# Edits to an antibody Fv against a Bacillales 2Fe-2S ferredoxin-type protein

The target was a 2Fe-2S ferredoxin-type domain-containing protein from Bacillales.

Target sequence: MGLVQNQNKLEIQPIKGKLLLDAALQQGQDLKFKCRKGTCGVCTVKIEEGASHLHPPNDKEKKKLKMALNQGYRLACQSMIQ

Starting Fv, numbered sequentially along each chain: VH: QVQLQESGPGLVKPSETLSLTCTVSGGSVSDSSVDWGWIRQPPGKGLEWIGSIYLRESTDYNPSLKSRVTISVDTSKNQFSLKMNSMTAADTAVYYCARIDMFEIPDPDFHFVDALAYWGQGTLVTVSS VL: QSALTQPPSVSGAPGQRVAISCTGSSAVDLEENPVHWYQQLPRTAPKLLIYGNSYRPSGVPDRFSGSQSGTSASLVITGLQPEDEADYFCQSLDEDLDAAVFGTGTKVTVL

Co-folded model of the target and the binder:
């Protein structure tokens, strides 16, 4: 999966059943985060490749990101890999 | 340009329910890219967020008011509304409706933030016997 | 009390610089939640002045600037003008309650 956060490109192999944030950290990727609750938005990433590996946005992502979801943005702390 | 206008009674008796309506013009209350909020200000005092509604039906309320507040949308009239039960003298305030916009914060601190971008003129609600 | 504290008033002469502090708490962590600022001219509705700590909406003069550091945020007005006499409110988020919180408000007086 190809992601961008703050102009930094991240490459992550999808791990079924893990949050995107946890998979990124397990693979040594420098993905920034703070609250892990879906409220602060620090973990926002743009999915450039492999969006089909993620479950649809949850309610916290819909509230925080709104229309940005249609542009490929997700909260890494809330996005589950399927 | 989006404009917001509060309407409703200026006087409410103690223990009764306040019902206010915000009419949206120059935009749609169904716009899924924004939230709609209610804020109040007791005379000579500060601002207090009452609650917000997004995606036409999802609500967040100030925890101190949550038990007696309902915010709803009427898409056919392009309005959203506030109901507040069990009014007391402490609820005397100017009530504002507002549109909450999402702003993109550019690099390197890229975030989406929500702020109260458009406000109505406000309507004074007095609670007296 | 409010989880965001501001001084009740500040004053300055025309052309001077004034600064308004907004101090967070354990309930409102300004390192995790950006601060917005609103100007309320006498007998008018508030107006968005600064969003996301330091960004100005279109039409807000560049003499208004915002910043955030540690547990505190600041609104600075340079070249103070008589029309800047107003109440100023900061606002952020209690992320545990998912609740918007306004600061206590600051009256700016132009001498």
């Amino acid at each position: 999966m190809g992601l961008v956060q703050n102009q930094n490109k991240l490459e992550i192999q999808p791990i079924k059943g893990k949050l995107l944030l946890d998979a990124a950290l397990q693979q040594g990727q420098d993905l920034k985060f703070k609250c892990r609750k879906g409220t602060c938005g620090v973990c926002t990433v743009k999915i450039e490749e492999g969006a089909s590996h993620l479950h649809p946005p949850n309610d916290k992502e819909k509230k925080k990101l709104k229309m940005a979801l249609n542009q490929g943005y997700r909260l890494a702390c809330q996005s589950m890999i399927q | 340009q989006v404009q917001l206008q509060e309407s409703g009674p200026g006087l409410v008796k103690p223990s009764e329910t306040l019902s206010l309506t915000c009419t949206v013009s120059g935009g749609s209350v169904s716009d899924s890219s924004v939230d709609w909020g209610w804020i109040r200000q007791p005379p000579g005092k500060g601002l207090e967020w009452i609650g917000s509604i997004y995606l036409r039906e999802s609500t967040d309320y100030n925890p101190s008011l949550k038990s007696r507040v309902t915010i709803s949308v009427d898409t056919s009239k392009n309005q959203f509304s506030l109901k507040m039960n069990s009014m007391t003298a402490a609820d005397t305030a100017v009530y504002y409706c507002a549109r909450i916009d999402m702003f993109e914060i550019p690099d390197p601190d890229f975030h989406f933030v929500d702020a109260l971008a458009y406000w109505g003129q406000g309507t004074l609600v007095t609670v007296s016997s | 009390q409010s989880a965001l504290t501001q001084p009740p008033s500040v004053s300055g002469a025309p052309g001077q610089r004034v600064a308004i502090s907004c101090t967070g708490s354990s309930a409102v962590d300004l390192e995790e939640n950006p601060v917005h600022w609103y100007q309320q001219l006498p007998r008018t509705a508030p107006k968005l002045l600064i969003y996301g700590n330091s960004y100005r909406p279109s039409g807000v003069p560049d003499r208004f600037s915002g910043s955030q550091s540690g547990t505190s945020a600041s609104l600075v007005i340079t070249g103070l003008q008589p029309e800047d006499e107003a109440d100023y409110f900061c606002q952020s988020l209690d992320e545990d309650l998912d609740a918007a919180v306004f600061g206590t408000g600051t009256k700016v007086t132009v001498l």

All structures and binding effects described here came from computation, and none was measured.

## VH S32L + VL L93N

In the starting design, VH Ser32 of CDR-H1 only grazed target Lys66 and Met67, and VL Leu93 of CDR-L3 made marginal contact with target Thr39. In short, replacing them with leucine and asparagine was predicted to improve binding.

VH Leu32 packed against target Met67, while VL Asn93 had no stable contact. Elsewhere, VH Asp109 gained a salt bridge to target Lys34, and VH Met102 lost its packing with target Lys66. Leucine is a good partner for the flexible, nonpolar side chain of methionine, which may explain the gain, although neither edit was tested alone. This mutant became the current lead.

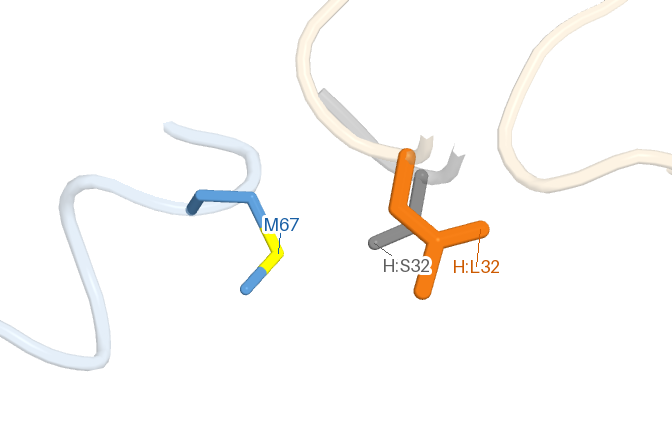
VH S32L beside target Met67, with the old side chain in gray, the new one in orange and the target residue in blue. The close-ups each come from a single predicted structure, whose polar contacts are dashed; a bond that most other predictions lack is treated as absent in the text.

## VH S33L + VH Y54D

VH Ser33 of CDR-H1 lay against target Met67, and VH Tyr54 of CDR-H2 against target Lys63. When leucine and aspartate were introduced, the predicted verdict for binding was severe impairment.

The mutant could not be placed reliably on the target, so its contacts offered no explanation. An aromatic ring can cover the hydrocarbon stem of a lysine, and the short aspartate may have lost that support despite its complementary charge. A contribution from VH Leu33 could not be excluded. Neither edit was kept.

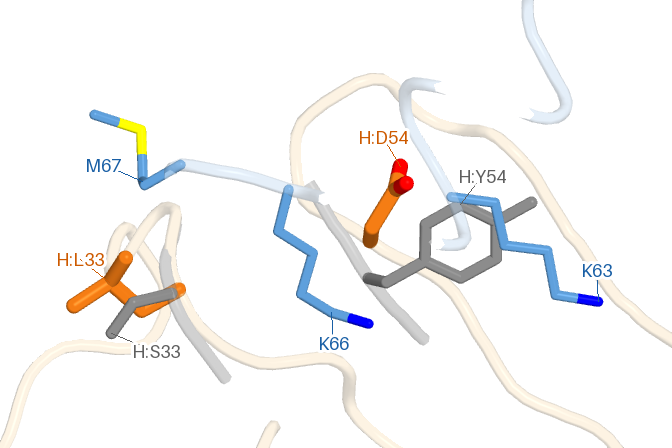
VH S33L + VH Y54D with target Lys63, Lys66 and Met67.

## VH D109Y

VH Asp109 of CDR-H3 formed a salt bridge with target Lys34 in the current lead. The tyrosine mutant was expected to bind the target about as well.

VH Tyr109 rested against target Lys34 and Val42. The added packing probably made up for the lost charge pair, suggesting that this position did not require an acid. The current lead was unchanged.

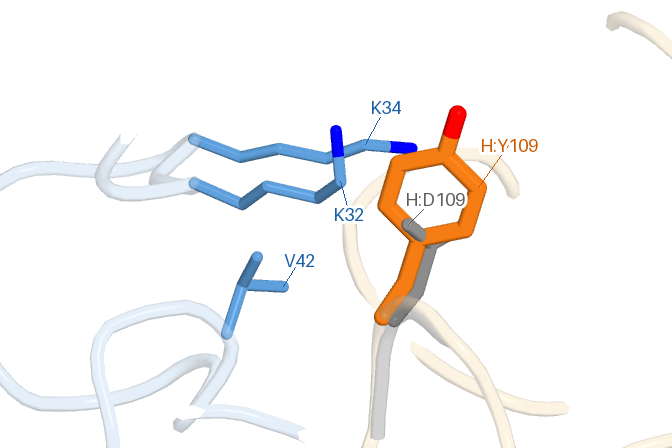
VH D109Y with target Lys32, Lys34 and Val42.

## VH D109L + VH F110I

This mutant altered adjacent CDR-H3 residues: VH Asp109, paired with target Lys34, and VH Phe110, which packed against target Val42. Put briefly, the prediction was weaker binding.

VH Leu109 contacted target Asn6 and Lys32, but VH Ile110 only brushed target Asn6, Thr44 and Tyr73. Packing was also lost between VH His111 and target Tyr73 and between VH Phe112 and target Thr44, though VL Glu95 gained contact with target Thr39. Exchanging a flat ring for a smaller, branched side chain may have unseated this stretch of the loop, but the edits were not separated here. The pair was discarded.

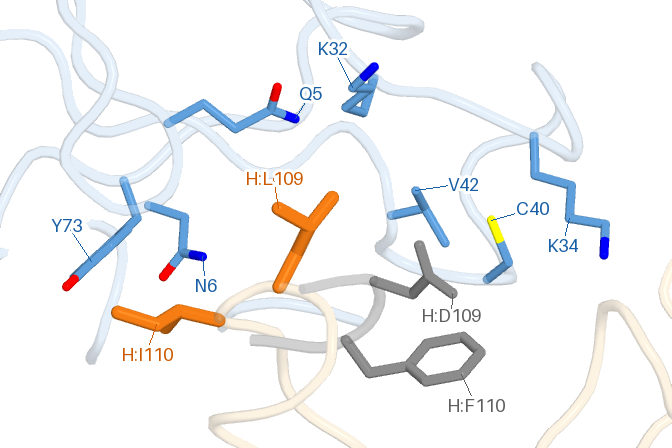
VH D109L + VH F110I with target residues including Asn6, Lys32, Lys34, Val42 and Tyr73.

## VL E32F + VL N33Y

In CDR-L1, VL Glu32 packed against target Lys34, while VL Asn33 had no consistent partner. With aromatic residues at both positions, the computed verdict was improved binding.

VL Phe32 kept the contact with target Lys34, and VL Tyr33 reached target Lys34 and Cys40. VH Tyr54 gained packing with target Lys66 and VH Asp114 a salt bridge to target Lys64, whereas VL Asp96 lost its bridge to target Lys37. The larger rings probably covered more of the target's cysteine-bearing loop. Both edits entered the current lead.

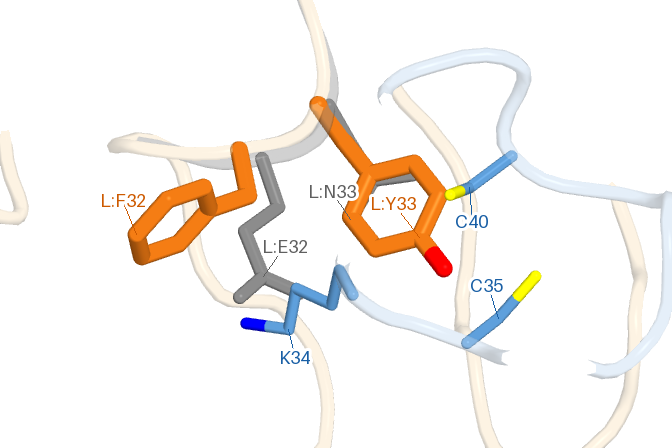
VL E32F + VL N33Y with target Lys34, Cys35 and Cys40, the previous binder superimposed on the new pose.

## VH H111G + VL F32E

VH His111 of CDR-H3, which lay against target Tyr73, became glycine, and VL Phe32, which lay against target Lys34, reverted to glutamate. This mutant was predicted to bind less well than the current lead.

VH Gly111 made no lasting contact, while VL Glu32 still packed against target Lys34 and also met Cys40. The recently gained contacts of VH Tyr54 and VH Asp114 disappeared. New packing arose between VH Met102 and target Lys66, VH Asp107 and target Gln7, and VH Phe110 and target Tyr73, but apparently did not compensate. Glycine may have loosened CDR-H3, or the loss of either ring may have mattered. Neither edit was retained.

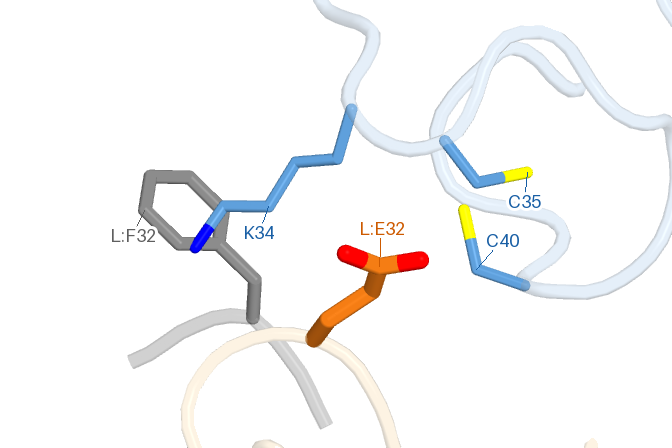
VL F32E with target Lys34, Cys35 and Cys40.

## VH D109N + VH F112L

In the current lead, VH Asp109 now formed a salt bridge with target Lys32, and VH Phe112 sat among target Thr44, Leu65, Ala68 and Tyr73. In short, asparagine and leucine at these positions were expected to weaken binding greatly.

VH Asn109 only grazed target Val42, and VH Leu112 made faint contact with target Lys64, Leu65 and Ala68. Leucine probably could not fill the largely nonpolar site occupied by the phenyl ring. The earlier tolerance of tyrosine at VH 109 also pointed to F112L as the likelier cause, without proving it. The current lead stood.

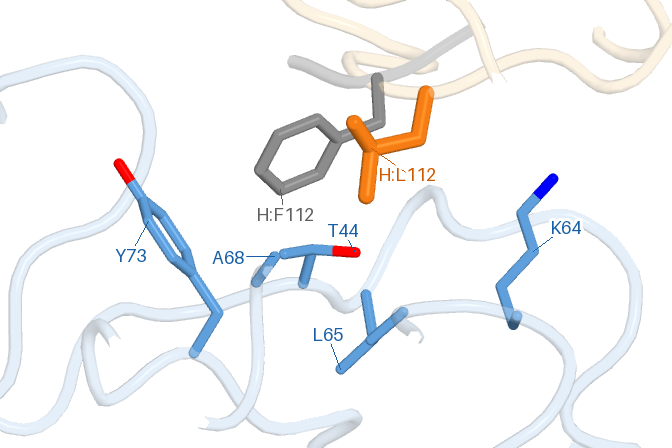
VH F112L with target Thr44, Lys64, Leu65, Ala68 and Tyr73.

## VH D107G

VH Asp107 of CDR-H3 had only a glancing contact with target Asn6. When glycine was introduced, the modelled verdict for binding was improvement.

VH Gly107 touched target Asn6 just as lightly, so the contacts did not explain the result. Glycine may have allowed a more favorable loop conformation, or removed a charge that had no partner. The edit was carried forward.

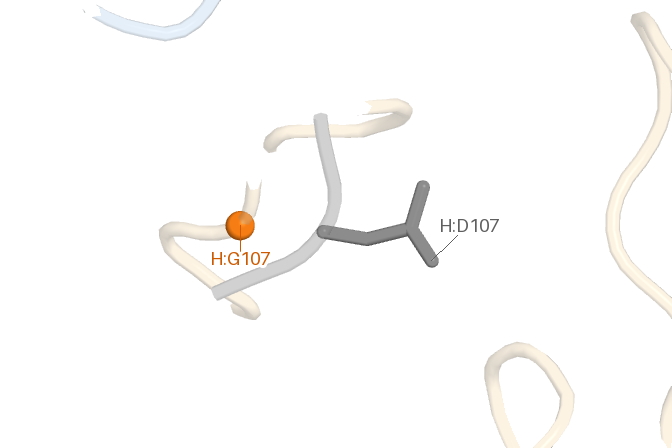
VH D107G, with no target residue near enough to be drawn.

## VH T59I + VL D29Y

VH Thr59 of CDR-H2 scarcely reached target Lys63, and VL Asp29 of CDR-L1 scarcely reached target Lys34. The mutant carrying isoleucine and tyrosine was predicted to bind much as the current lead did.

Neither new side chain engaged the target steadily. Elsewhere, VH His111 gained packing with target Thr44, VH Asp114 a salt bridge to target Lys66, and VL Tyr33 a hydrogen bond to target Thr39. VL Phe32 lost contact with target Val42, and VL Glu95 lost its packing and salt bridge with target Lys34. These shifts may have cancelled out, and the edits were not kept.

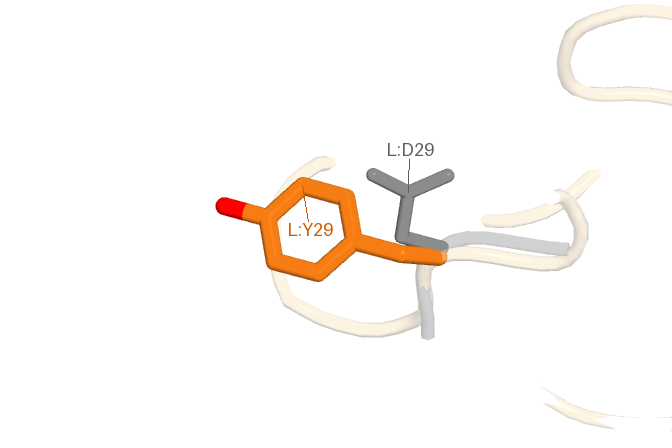
VL D29Y, with the previous binder superimposed on the new pose and no target residue near enough to be drawn.

## VH D109L

By this stage VH Asp109 had no salt bridge to the target and merely brushed its Asn6. Put briefly, leucine alone at this position gave better predicted binding.

VH Leu109 packed against target Val42 and made a backbone hydrogen bond to target Asn6. VL Phe32 lost its packing with target Val42, as did VL Glu95 with target Lys34. A nonpolar side chain plausibly suited the valine better than an unpaired acid did. Tyrosine had also reached that valine without benefit, but it had displaced a salt bridge. The result cast suspicion on F110I in the earlier double mutant, although the background had since changed. D109L joined the current lead.

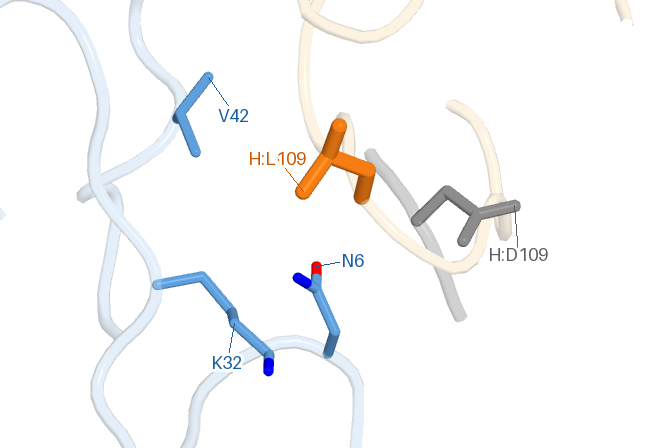
VH D109L with target Asn6, Lys32 and Val42.

## VH S33L + VH H111Q

VH Ser33 now made only slight contact with target Lys66 and Met67, while VH His111 both packed against and hydrogen bonded to target Tyr73. With leucine and glutamine introduced, the computed verdict was impaired binding.

VH Leu33 packed against target Met67, but VH Leu32 lost that same contact. VH Gln111 lay against target Thr44 instead of Tyr73. The adjacent leucines may have competed for one methionine, and glutamine may have been a poor substitute for the histidine ring; the two effects could not be separated. Both edits were dropped.

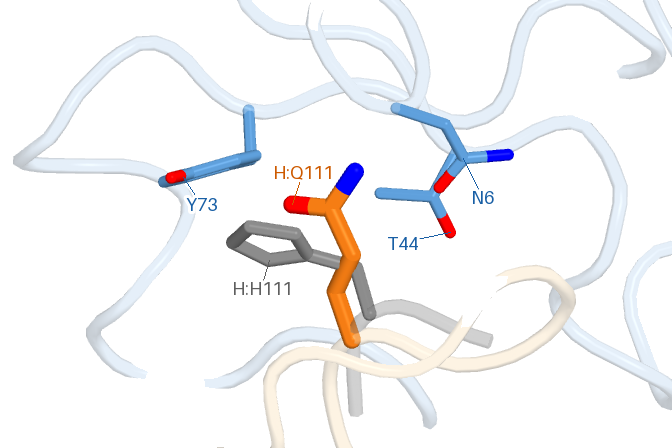
VH H111Q with target Asn6, Thr44 and Tyr73.

## VH S33N

VH Ser33, still at the fringe of target Lys66 and Met67, was changed to asparagine. The mutant was expected to bind about the same as the current lead.

VH Asn33 packed against target Met67 and hydrogen bonded to its backbone. Such a bond may bring little net gain when it replaces bonds to water. Serine was retained.

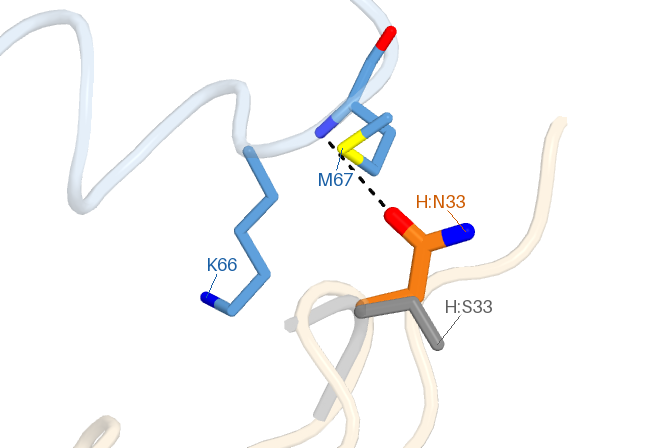
VH S33N with target Lys66 and Met67.

## VH D35S + VL A100P

VH Asp35 of CDR-H1 formed a salt bridge with target Lys66, and VL Ala100 of CDR-L3 had no regular target contact. In short, serine and proline at these positions were predicted to strengthen binding.

VH Ser35 only grazed target Lys66, and VL Pro100 found no steady partner. However, VH Leu55 gained packing with target Lys66 and Met67, and VH Asp60 with target Lys63. VH His111 lost its interactions with target Tyr73, and VH Asp114 its bridge to target Lys64. The smaller serine may have let CDR-H2 settle closer, or proline may have stiffened CDR-L3, so neither edit could be credited alone. Both were carried forward.

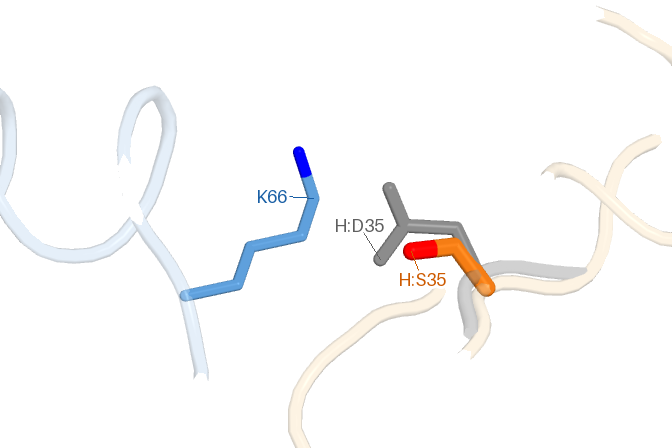
VH D35S with target Lys66, the previous binder superimposed on the new pose.

## VH E104F

VH Glu104 of CDR-H3 made marginal contact with target Tyr73. When phenylalanine was introduced, the predicted verdict for binding was essentially no change.

VH Phe104 had no persistent target contact, probably because the position was too peripheral for its ring to stack with the tyrosine. The edit was not adopted.

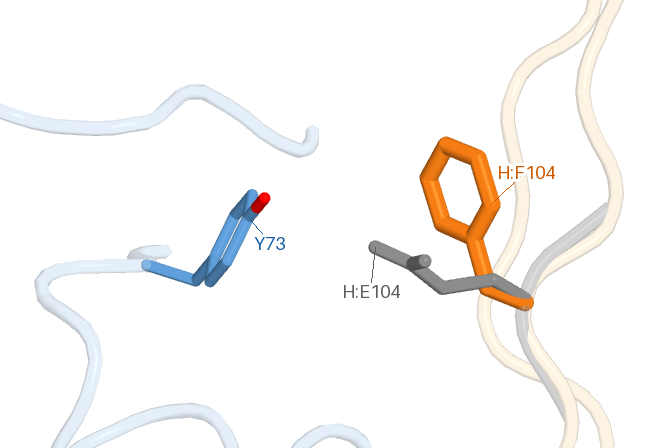
VH E104F with target Tyr73.

## VH E104T

The same VH Glu104, just within reach of target Tyr73, was replaced with threonine. This mutant was computed to bind about as well as the current lead.

VH Thr104 also lacked a stable contact. The similar results for acidic, aromatic and small polar side chains suggested that the position contributed little. Glutamate was kept.

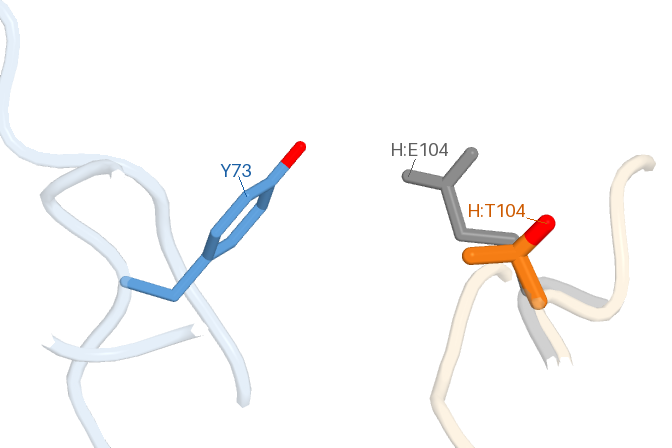
VH E104T with target Tyr73.

## The combined edits and the target's preferences

The best design overall carried VH S32L + D35S + D107G + D109L and VL E32F + N33Y + L93N + A100P. It was predicted to bind far better than the starting Fv, and its interface was modelled with confidence.

Final sequence: VH: QVQLQESGPGLVKPSETLSLTCTVSGGSVSDLSVSWGWIRQPPGKGLEWIGSIYLRESTDYNPSLKSRVTISVDTSKNQFSLKMNSMTAADTAVYYCARIDMFEIPGPLFHFVDALAYWGQGTLVTVSS VL: QSALTQPPSVSGAPGQRVAISCTGSSAVDLEFYPVHWYQQLPRTAPKLLIYGNSYRPSGVPDRFSGSQSGTSASLVITGLQPEDEADYFCQSNDEDLDAPVFGTGTKVTVL

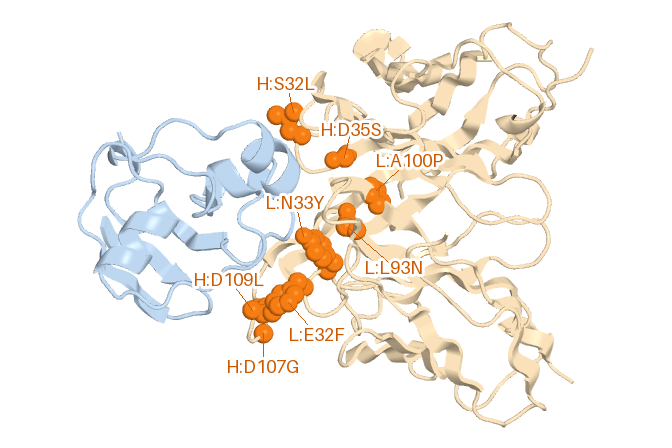
The whole final complex, with the target in pale blue, the binder in pale orange and side chains that differ from the start as orange spheres.

The predictions favored aromatic and aliphatic packing in three areas. In CDR-H3, VH Phe112 occupied the site formed by target Thr44, Leu65, Ala68 and Tyr73, supported by VH Phe110 on target Tyr73 and VH Met102 on target Leu65. VH Leu32, Tyr54 and Leu55 together covered target Met67 and the neighboring lysines. VL Phe32 lay against target Lys34 and Val42, while VL Tyr33 combined packing and hydrogen bonding at target Thr39 and Cys40.

Acidic residues suited the surrounding lysines: VH Asp60 paired with target Lys63, VH Asp114 with target Lys66, VL Glu95 and Asp96 with target Lys37, and VL Asp98 with target Lys60 and Lys63. None of these was edited, so their individual worth remained untested. At VH 107 and 109, glycine and leucine were favored over unpaired aspartates, although in the final model it was the backbone of VH Pro108 and Phe110 that held target Asn6.

The predictions argued against removing the rings at VH 54, 110, 111 and 112 or VL 32, with the caveat that each was removed only alongside another edit. They gave no reward for the edits at peripheral VH 59, VH 104 and VL 29, or for an extra hydrogen bond from VH 33. Overall, they favored a binder that kept its large rings seated on the target, offered leucine to its nonpolar side chains, and placed acids where they could reach a lysine.